# Substitutions in a nanobody against a Sphingobacterium transcriptional repressor

The target is a transcriptional repressor from Sphingobacterium; the sequence shown may be one domain of it.

Target sequence: MEQTKASILSLLADQGYLISQQRRIIIDTLCKTQYIGSVEDLWVTIRSSHNVSWATVHKTVRLLEHLGCIIRTTVYDRHQQYTLAPLS

Starting nanobody, numbered sequentially like the target: QVQLVESGGGLVQAGGSLRLSCAASGSISNVLEMGWYRQAPGKQRELVATIFDDGDTYYADSVKGRFTISRDNAKNTVYLQMNSLKPEDTAVYYCRHYVRVGRGIVSYWGQGTQVTVSS

Predicted structure:
Amino acid sequence: MEQTKASILSLLADQGYLISQQRRIIIDTLCKTQYIGSVEDLWVTIRSSHNVSWATVHKTVRLLEHLGCIIRTTVYDRHQQYTLAPLS
Amino acid sequence: QVQLVESGGGLVQAGGSLRLSCAASGSISNVLEMGWYRQAPGKQRELVATIFDDGDTYYADSVKGRFTISRDNAKNTVYLQMNSLKPEDTAVYYCRHYVRVGRGIVSYWGQGTQVTVSS
């Protein structure tokens, strides 16, 4: 899990994206749950203990998908769901 | 309801340029992302480029260095400058806006504009 988190953070930084505190928290949460039911679910989970914005959660999920760090699984109730991509 | 209207498509010779624009028909707020997708006949719709509310961008590998996405922050309008066009770029181009609505995110699609690149 810590290796996966480090790999994702390194990939984002190598692509030139800012690694904010909010983005670190989002990625840490994702690595722990290994699953995204919706952007709202992820935001609600994090908001219980940290102040994060919808825009940052949305952008981070979209970037991770584009970079291959998460893969689409199922559409449920019009929400796209994801899981962490295999390391190899 | 929000409607997105693309313009700027057309027929162009290989090596040429086109500039697409996409404007919303009405006032929208809480726009998280605006982007361009394309679909060639018999193929699936694919991301071309996207721009986030903070100005960061992402490009498909096939268009990097040739296409530039930009936005007018005040007008929620997104543009795609397409240079060095190739026949493989022939497709219907659609814009898409992601918008926060209450506790959810919805996206809106434009009707599409045809881009045809002749050899």

All structures and outcomes below were computed, not measured: each effect was obtained by comparing how a structure prediction model scored the interface before and after the change.

## Tyr98Arg

Replacing the binder's Tyr98, in CDR3, with arginine scored far below the reference, here the starting nanobody, which was therefore retained. In the reference model, Tyr98 packed against target residues His58 and Arg62 and hydrogen-bonded to Arg62. With Arg98, the model did not settle on a reliable binding arrangement, so no replacement contacts could be read. Loss of the bulky aromatic side chain from this part of the target surface is a likely reason.

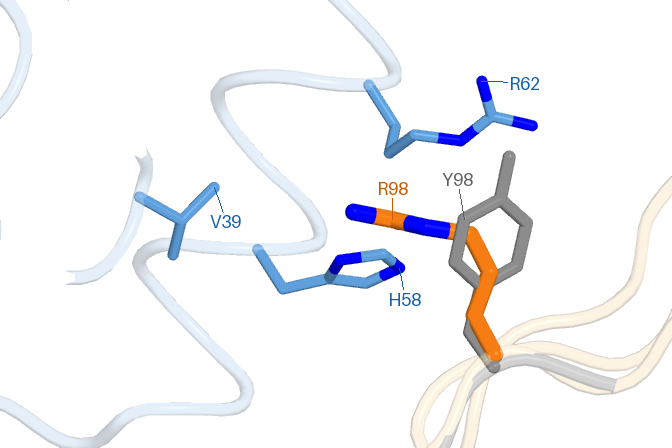
Tyr98Arg laid onto the earlier design's pose, with the old side chain gray, the new one orange and target residues Val39, His58 and Arg62 blue. These views use one predicted model apiece and draw its polar contacts as dashes; the text counts only contacts that most of the models share.

## Tyr58Phe

The substitution of Tyr58 with phenylalanine, in CDR2, scored level with the reference, which was not changed. The tyrosine side chain had hydrogen-bonded to the backbone of target His66 and packed on the same residue. Phe58 gave up that hydrogen bond but packed on target Leu63, His66 and Leu67, and the binder's Tyr98 gained a hydrogen bond to target Arg72. Broader nonpolar contact may have offset the lost polar one.

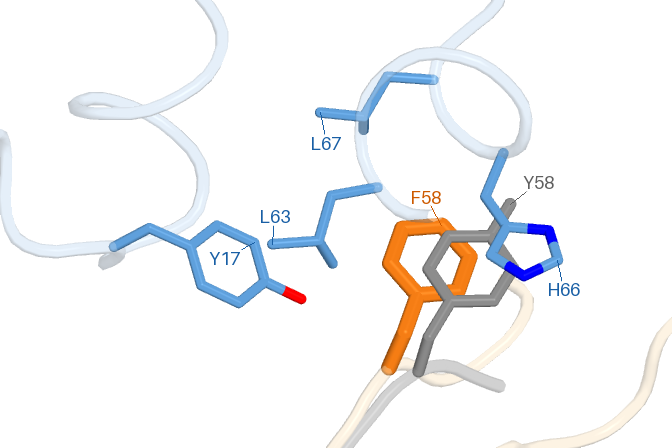
Tyr58Phe, shown with target residues Tyr17, Leu63, His66 and Leu67.

## Tyr58His/Arg100Tyr

This double substitution, one change in CDR2 and one in CDR3, was computed to be neither favorable nor unfavorable, and the starting nanobody remained the reference. His58 still packed on target His66 but lost the hydrogen bond to its backbone. At position 100, arginine had packed on target Trp54; Tyr100 did the same and added a hydrogen bond to it. The backbone of the binder's Ile105 also gained a hydrogen bond to target Glu40. Gains and losses may have balanced, but the pair does not reveal the effect of either change alone.

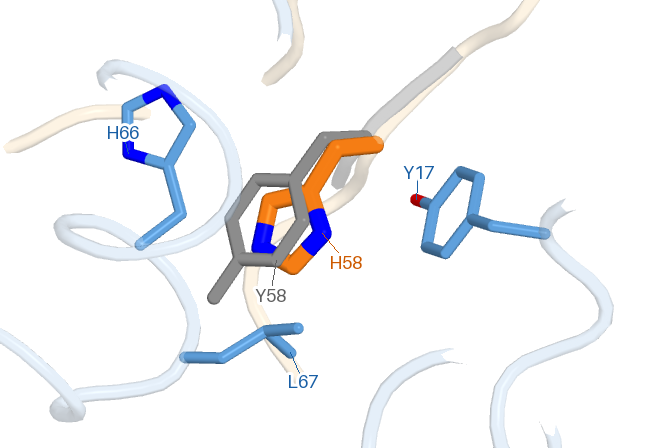
Tyr58His, shown with target residues Tyr17, His66 and Leu67.

## Glu33Ser/Asp54Glu

Together, Glu33Ser in CDR1 and Asp54Glu in CDR2 scored far below the reference, and neither was carried forward. Glu33 had formed a salt bridge with target Arg62, packed on it, and hydrogen-bonded to target His58. Ser33 instead hydrogen-bonded to target Trp54. Asp54 had paired with target Lys59, whereas Glu54 only grazed Ser53 and Ala55. The nanobody was modelled in a different pose, so the two substitutions cannot be judged separately. The loss of both salt bridges is a plausible contributor.

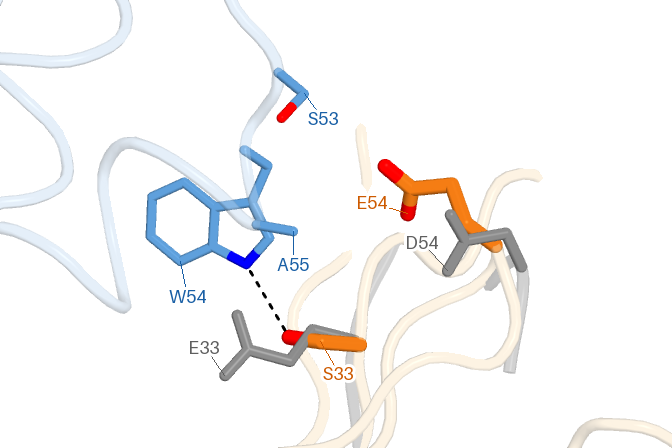
Glu33Ser/Asp54Glu with the old binder laid onto the new pose, shown with target residues Ser53, Trp54 and Ala55.

## Arg100Gly

With glycine in place of Arg100 in CDR3, the design scored about the same as the reference, which stayed in place. The arginine had packed on target Trp54; glycine, having no side chain, kept no steady contact with the target. The near-neutral result suggests that the arginine's contact with Trp54 contributed little to the predicted binding.

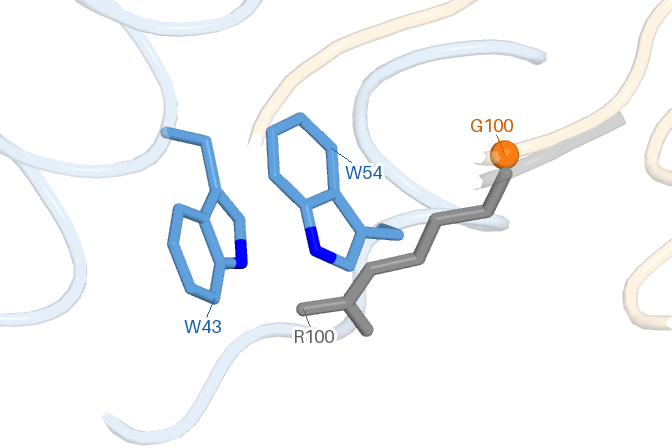
Arg100Gly, shown with target residues Trp43 and Trp54.

## Phe52Thr

Changing Phe52 in CDR2 to threonine was computed to be strongly unfavorable, and the reference was kept. Phe52 had packed across target Lys59, Arg62 and Leu63, reaching both a nonpolar side chain and the carbon chains of two charged ones. The threonine variant gave no dependable placement on the target. Threonine is smaller, more polar and lacks an aromatic ring, so it probably could not fill the same space.

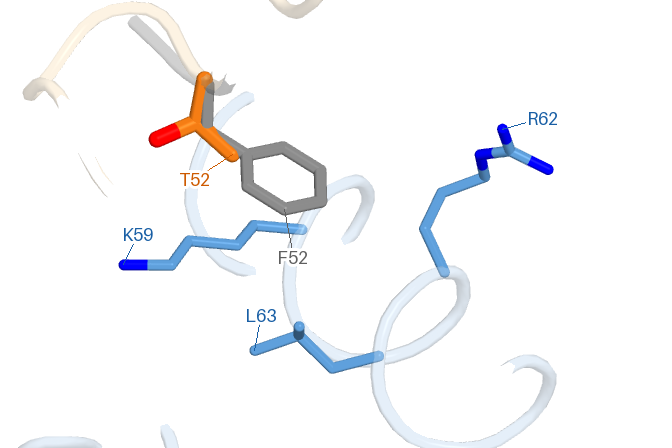
Phe52Thr laid onto the earlier design's pose, shown with target residues Lys59, Arg62 and Leu63.

## Glu33Leu

Leucine at position 33, in CDR1, scored far below the reference, leaving the starting nanobody in place. The substitution removed the negative charge that had formed a salt bridge with target Arg62, along with the hydrogen bond to target His58. No trustworthy pose was returned, so new contacts could not be assigned. A nonpolar side chain cannot balance the positive charge of Arg62, which probably explains much of the drop.

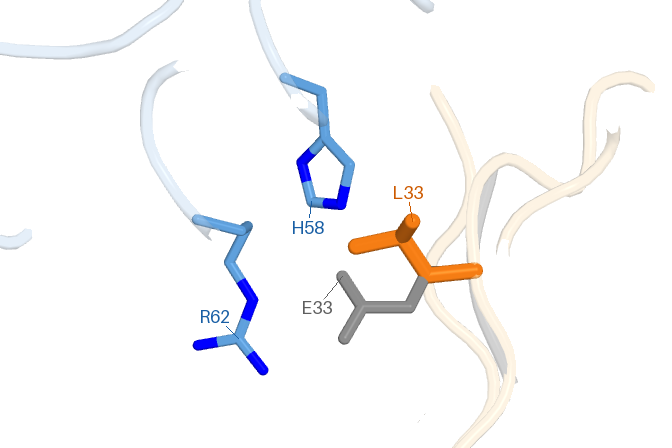
Glu33Leu laid onto the earlier design's pose, shown with target residues His58 and Arg62.

## Glu33Arg

Arginine at the same CDR1 position also scored far below the reference and was not adopted. Here the charge was reversed rather than removed: the acid that had paired with target Arg62 gave way to a second positive group. Again, the model could not place the nanobody with confidence. Repulsion between like charges, added to the loss of the original salt bridge, is a reasonable inference.

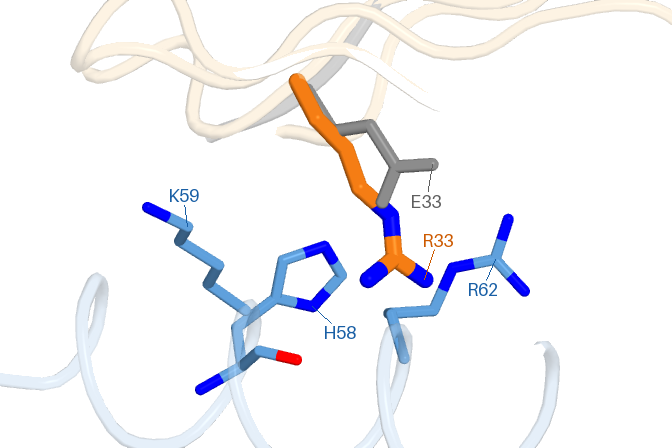
Glu33Arg laid onto the earlier design's pose, shown with target residues His58, Lys59 and Arg62.

## Phe52Ile

Isoleucine in place of Phe52, in CDR2, scored far below the reference, which was unchanged. This substitution kept a nonpolar side chain opposite target Lys59, Arg62 and Leu63 but removed the aromatic ring. The prediction again lacked a reliable pose. Because threonine had fared similarly here, the size and flat shape of phenylalanine seem to matter, not its nonpolar character alone.

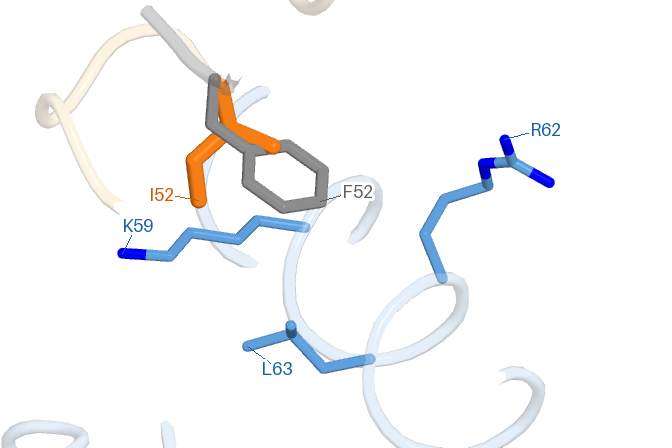
Phe52Ile laid onto the earlier design's pose, shown with target residues Lys59, Arg62 and Leu63.

## Ile105Val

The substitution of Ile105 with valine, in CDR3, left the score about where it was, and isoleucine was retained. Ile105 had packed on target Val39 and Trp54. The slightly shorter valine held on to Trp54 but no longer packed on Val39. Elsewhere, the binder's Asp56 lost its packing on target Lys59. The small change in size and unchanged nonpolar character fit the small effect.

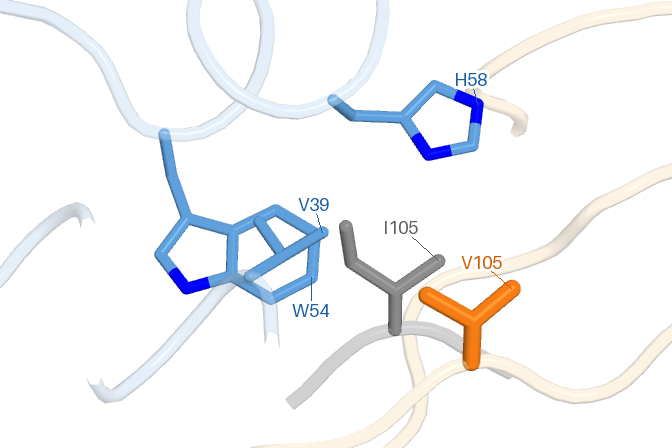
Ile105Val, shown with target residues Val39, Trp54 and His58.

## Tyr98His

Histidine at position 98, in CDR3, scored far below the reference and was set aside. Tyrosine had packed on target His58 and Arg62 and hydrogen-bonded to Arg62. The histidine variant had no reliably modelled pose. Histidine retains a ring, but a smaller one, so an aromatic side chain may need to be larger to cover this part of the target.

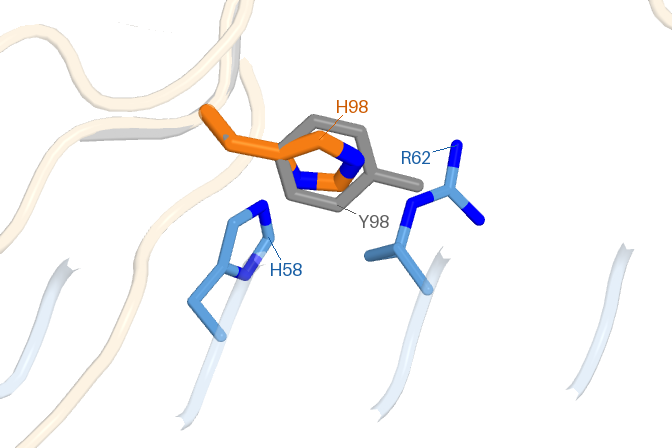
Tyr98His laid onto the earlier design's pose, shown with target residues His58 and Arg62.

## Asp56Gly/Ile105Thr

Asp56Gly in CDR2 and Ile105Thr in CDR3, made together, scored level with the reference, so neither was taken up. Asp56 had formed a salt bridge with target Lys59; Gly56 made only slight contact there. Ile105 had packed on target Val39 and Trp54, while Thr105 was left with marginal contact to Trp54 and His58. Contacts weakened at both positions, yet the score held, and the model offers no clear explanation.

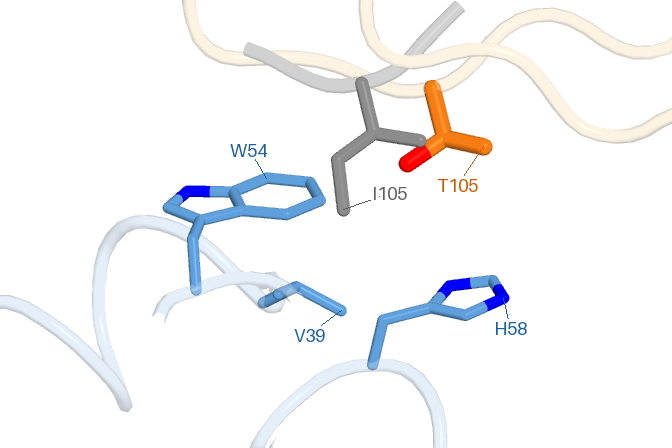
Ile105Thr, shown with target residues Val39, Trp54 and His58.

## Arg100Ser

Serine in place of Arg100, in CDR3, scored above the reference and became the new reference. The side chain's packing on target Trp54 shrank to slight contact. Nearby, the binder's Ile105 stopped packing on target Val39, while its backbone gained a hydrogen bond to target Glu40. That bond may have helped, but the contacts do not fully account for the gain, particularly since glycine at position 100 had left the score about level.

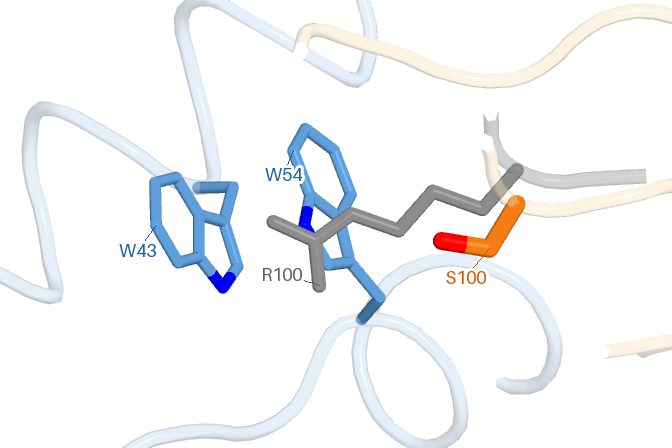
Arg100Ser, shown with target residues Trp43 and Trp54.

## Gly104Ser

Now made in the Ser100 background, Gly104Ser in CDR3 scored about the same as the reference and was not carried forward. Both residues made only slight contact with target Glu40 and Trp54. The binder's Ile105 regained its packing on target Val39. Adding a small polar side chain changed little at position 104 itself, consistent with the flat outcome.

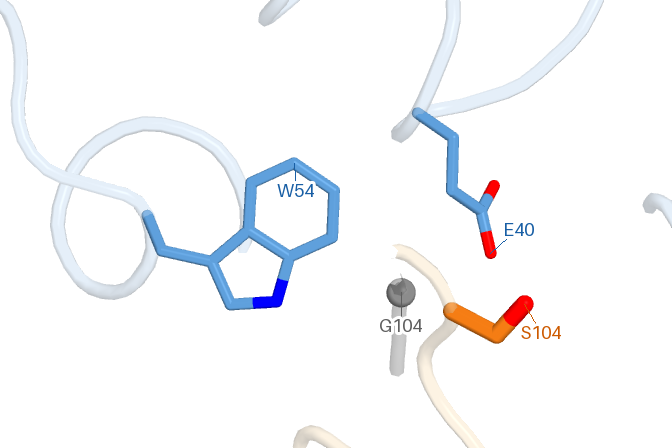
Gly104Ser, shown with target residues Glu40 and Trp54.

## Tyr98Glu

Glutamate in place of Tyr98, in CDR3, scored far below the reference, which kept its tyrosine. Unlike the arginine and histidine variants, this one had readable contacts: Glu98 hydrogen-bonded to target His58, packed on Arg62 and formed a salt bridge with it. Around it, however, the binder's Glu33 exchanged its hydrogen bond to target His58 for one to His66, and Tyr37 lost its hydrogen bond to Arg62. The binder's Leu32 moved its packing from target Ala55 to Trp54, and Lys64 gained a hydrogen bond to Gln15. An opposite charge apparently could not replace the large aromatic side chain.

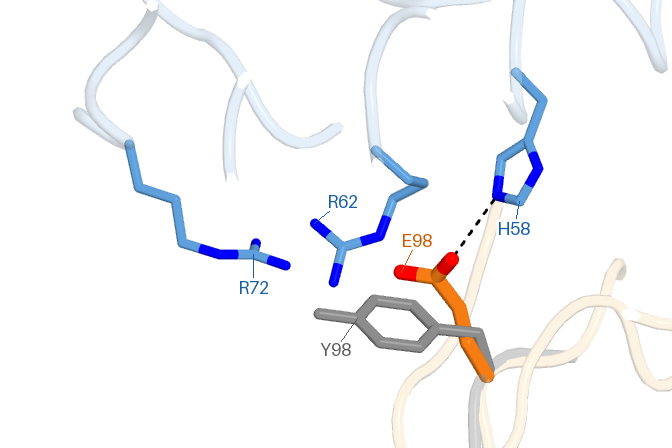
Tyr98Glu with the old binder laid onto the new pose, shown with target residues His58, Arg62 and Arg72.

## Tyr58Gln/Tyr98Trp

The combined substitutions Tyr58Gln in CDR2 and Tyr98Trp in CDR3 scored about even with the reference, and both tyrosines were kept. Gln58 gave up contact with target His66 and Leu67 for a hydrogen bond to Arg62. Trp98 packed on target Glu40, Trp54 and His58 and hydrogen-bonded to Glu40. The pose shifted: the binder's Leu32 moved onto target Trp43 and Trp54, while Glu33 lost its packing on Arg62 and gained a hydrogen bond to Trp54. Tryptophan's large ring may have supported this alternative arrangement, but the pair does not isolate its effect.

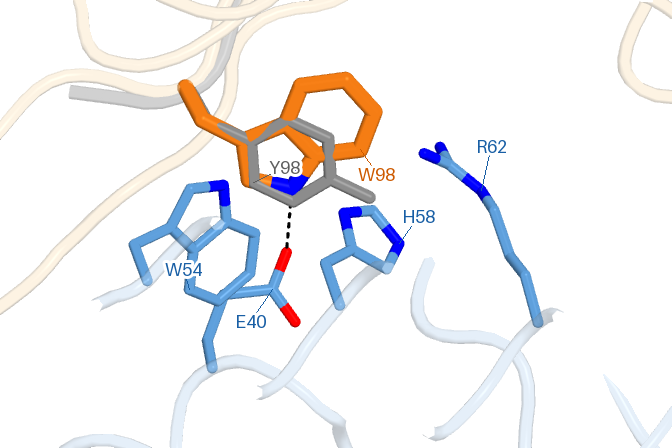
Tyr98Trp with the old binder laid onto the new pose, shown with target residues Glu40, Trp54, His58 and Arg62.

## Ser100Gly/Gly104Phe

This CDR3 pair was computed to be unfavorable, scoring plainly below the reference, which was retained. Gly100, like Ser100, made only slight contact with target Trp54. Phe104 packed on target Arg78 and His79, and the binder's Ile105 regained packing on Val39, while Asp56 lost its packing on Tyr17. The added contacts do not explain the lower score, and either substitution could have contributed.

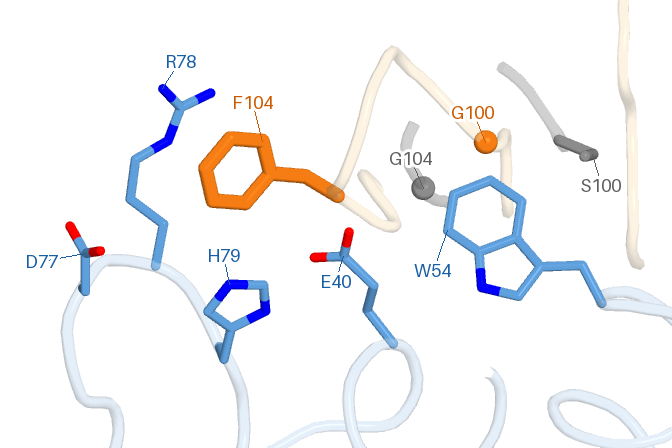
Ser100Gly/Gly104Phe, shown with target residues Glu40, Trp54, Asp77, Arg78 and His79.

## Asp56Ser

Serine at position 56, in CDR2, scored far below the reference, so the aspartate stayed. Asp56 had packed on target Tyr17 and Lys59 and formed a salt bridge with Lys59; Ser56 made only slight contact with Lys59. New packing by the binder's Phe52 on target His58 and by Ile105 on Val39 did not offset the change. Losing the salt bridge may have contributed, but Asp56Gly/Ile105Thr had also lost it without a drop, so the cause remains uncertain.

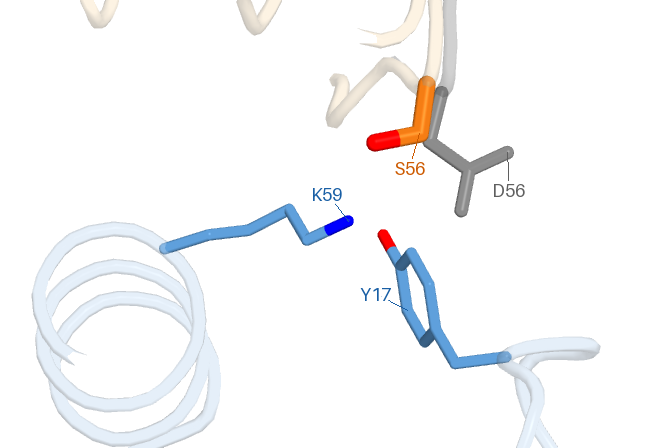
Asp56Ser, shown with target residues Tyr17 and Lys59.

## Ser100Leu/Gly104Leu

Two leucines in CDR3, at positions 100 and 104, scored above the reference, and both were carried forward. Leu100 packed on target Trp54, which Ser100 had only grazed. Leu104 made slight contact with target Glu40, Arg78 and His79. The binder's Arg103 gained packing on Trp54, and Ile105 gained packing on Val39 and Glu40. Greater nonpolar contact around Trp54 is a likely benefit, although the two leucines were not separated.

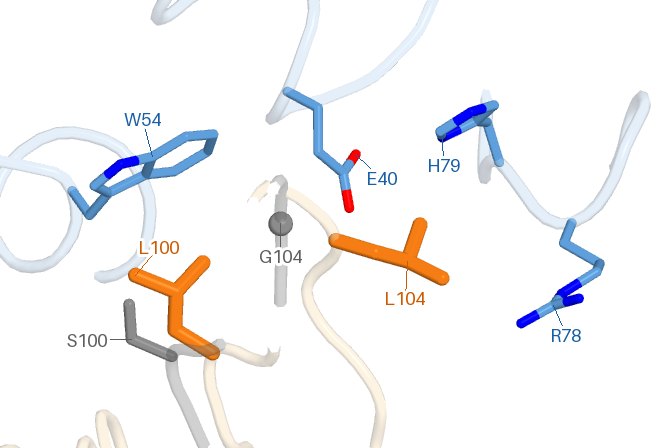
Ser100Leu/Gly104Leu, shown with target residues Glu40, Trp54, Arg78 and His79.

## Final design

The best-scoring design carried Arg100Leu and Gly104Leu relative to the starting nanobody and scored above it. Its interface was predicted with moderate confidence.

Final nanobody sequence: QVQLVESGGGLVQAGGSLRLSCAASGSISNVLEMGWYRQAPGKQRELVATIFDDGDTYYADSVKGRFTISRDNAKNTVYLQMNSLKPEDTAVYYCRHYVLVGRLIVSYWGQGTQVTVSS

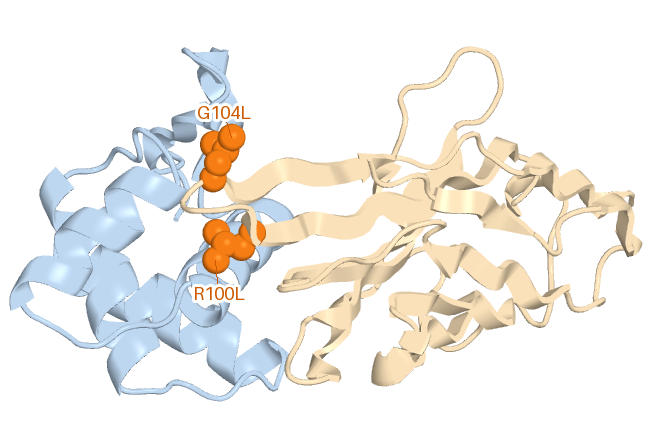
The whole final complex, with the target pale blue, the binder pale orange and the side chains that differ from the start shown as orange spheres.

## What this target favors in a binder

The predictions favor a mixed surface: acidic and large aromatic side chains over the target's basic helix, with nonpolar CDR3 residues beside Trp54.

In CDR1, position 33 calls for an acid. Glu33 paired with target Arg62, and leucine and arginine each scored far lower. Serine did too, though only alongside Asp54Glu. In CDR2, position 52 favors phenylalanine against Lys59, Arg62 and Leu63; neither threonine nor isoleucine was an adequate substitute. Aspartates at 54 and 56 suit Lys59, but the evidence is weaker: Asp54 was changed only in a pair, and Asp56 gave mixed results. Position 58 is more forgiving. Phenylalanine scored level there, as did histidine and glutamine within pairs.

In CDR3, position 98 needs a large aromatic side chain near His58 and Arg62. Tyrosine served well, and tryptophan held the score when paired with Tyr58Gln, whereas arginine, histidine and glutamate were strongly unfavorable. Position 100 tolerated several side chains; serine improved the score alone, and leucine did so together with Gly104Leu. At position 104, serine was neutral, while phenylalanine accompanied a decline when paired with Ser100Gly. Position 105 suits a nonpolar residue, with valine about equal to isoleucine and threonine tolerated in a pair.

The changes to avoid are removing the acid at 33 or the large aromatic side chains at 52 and 98. Added positive charge near Arg62 also looks risky. The final model still places the binder's Arg96 close to target Arg62 and Arg72, a like-charge contact that was never varied and remains an open question.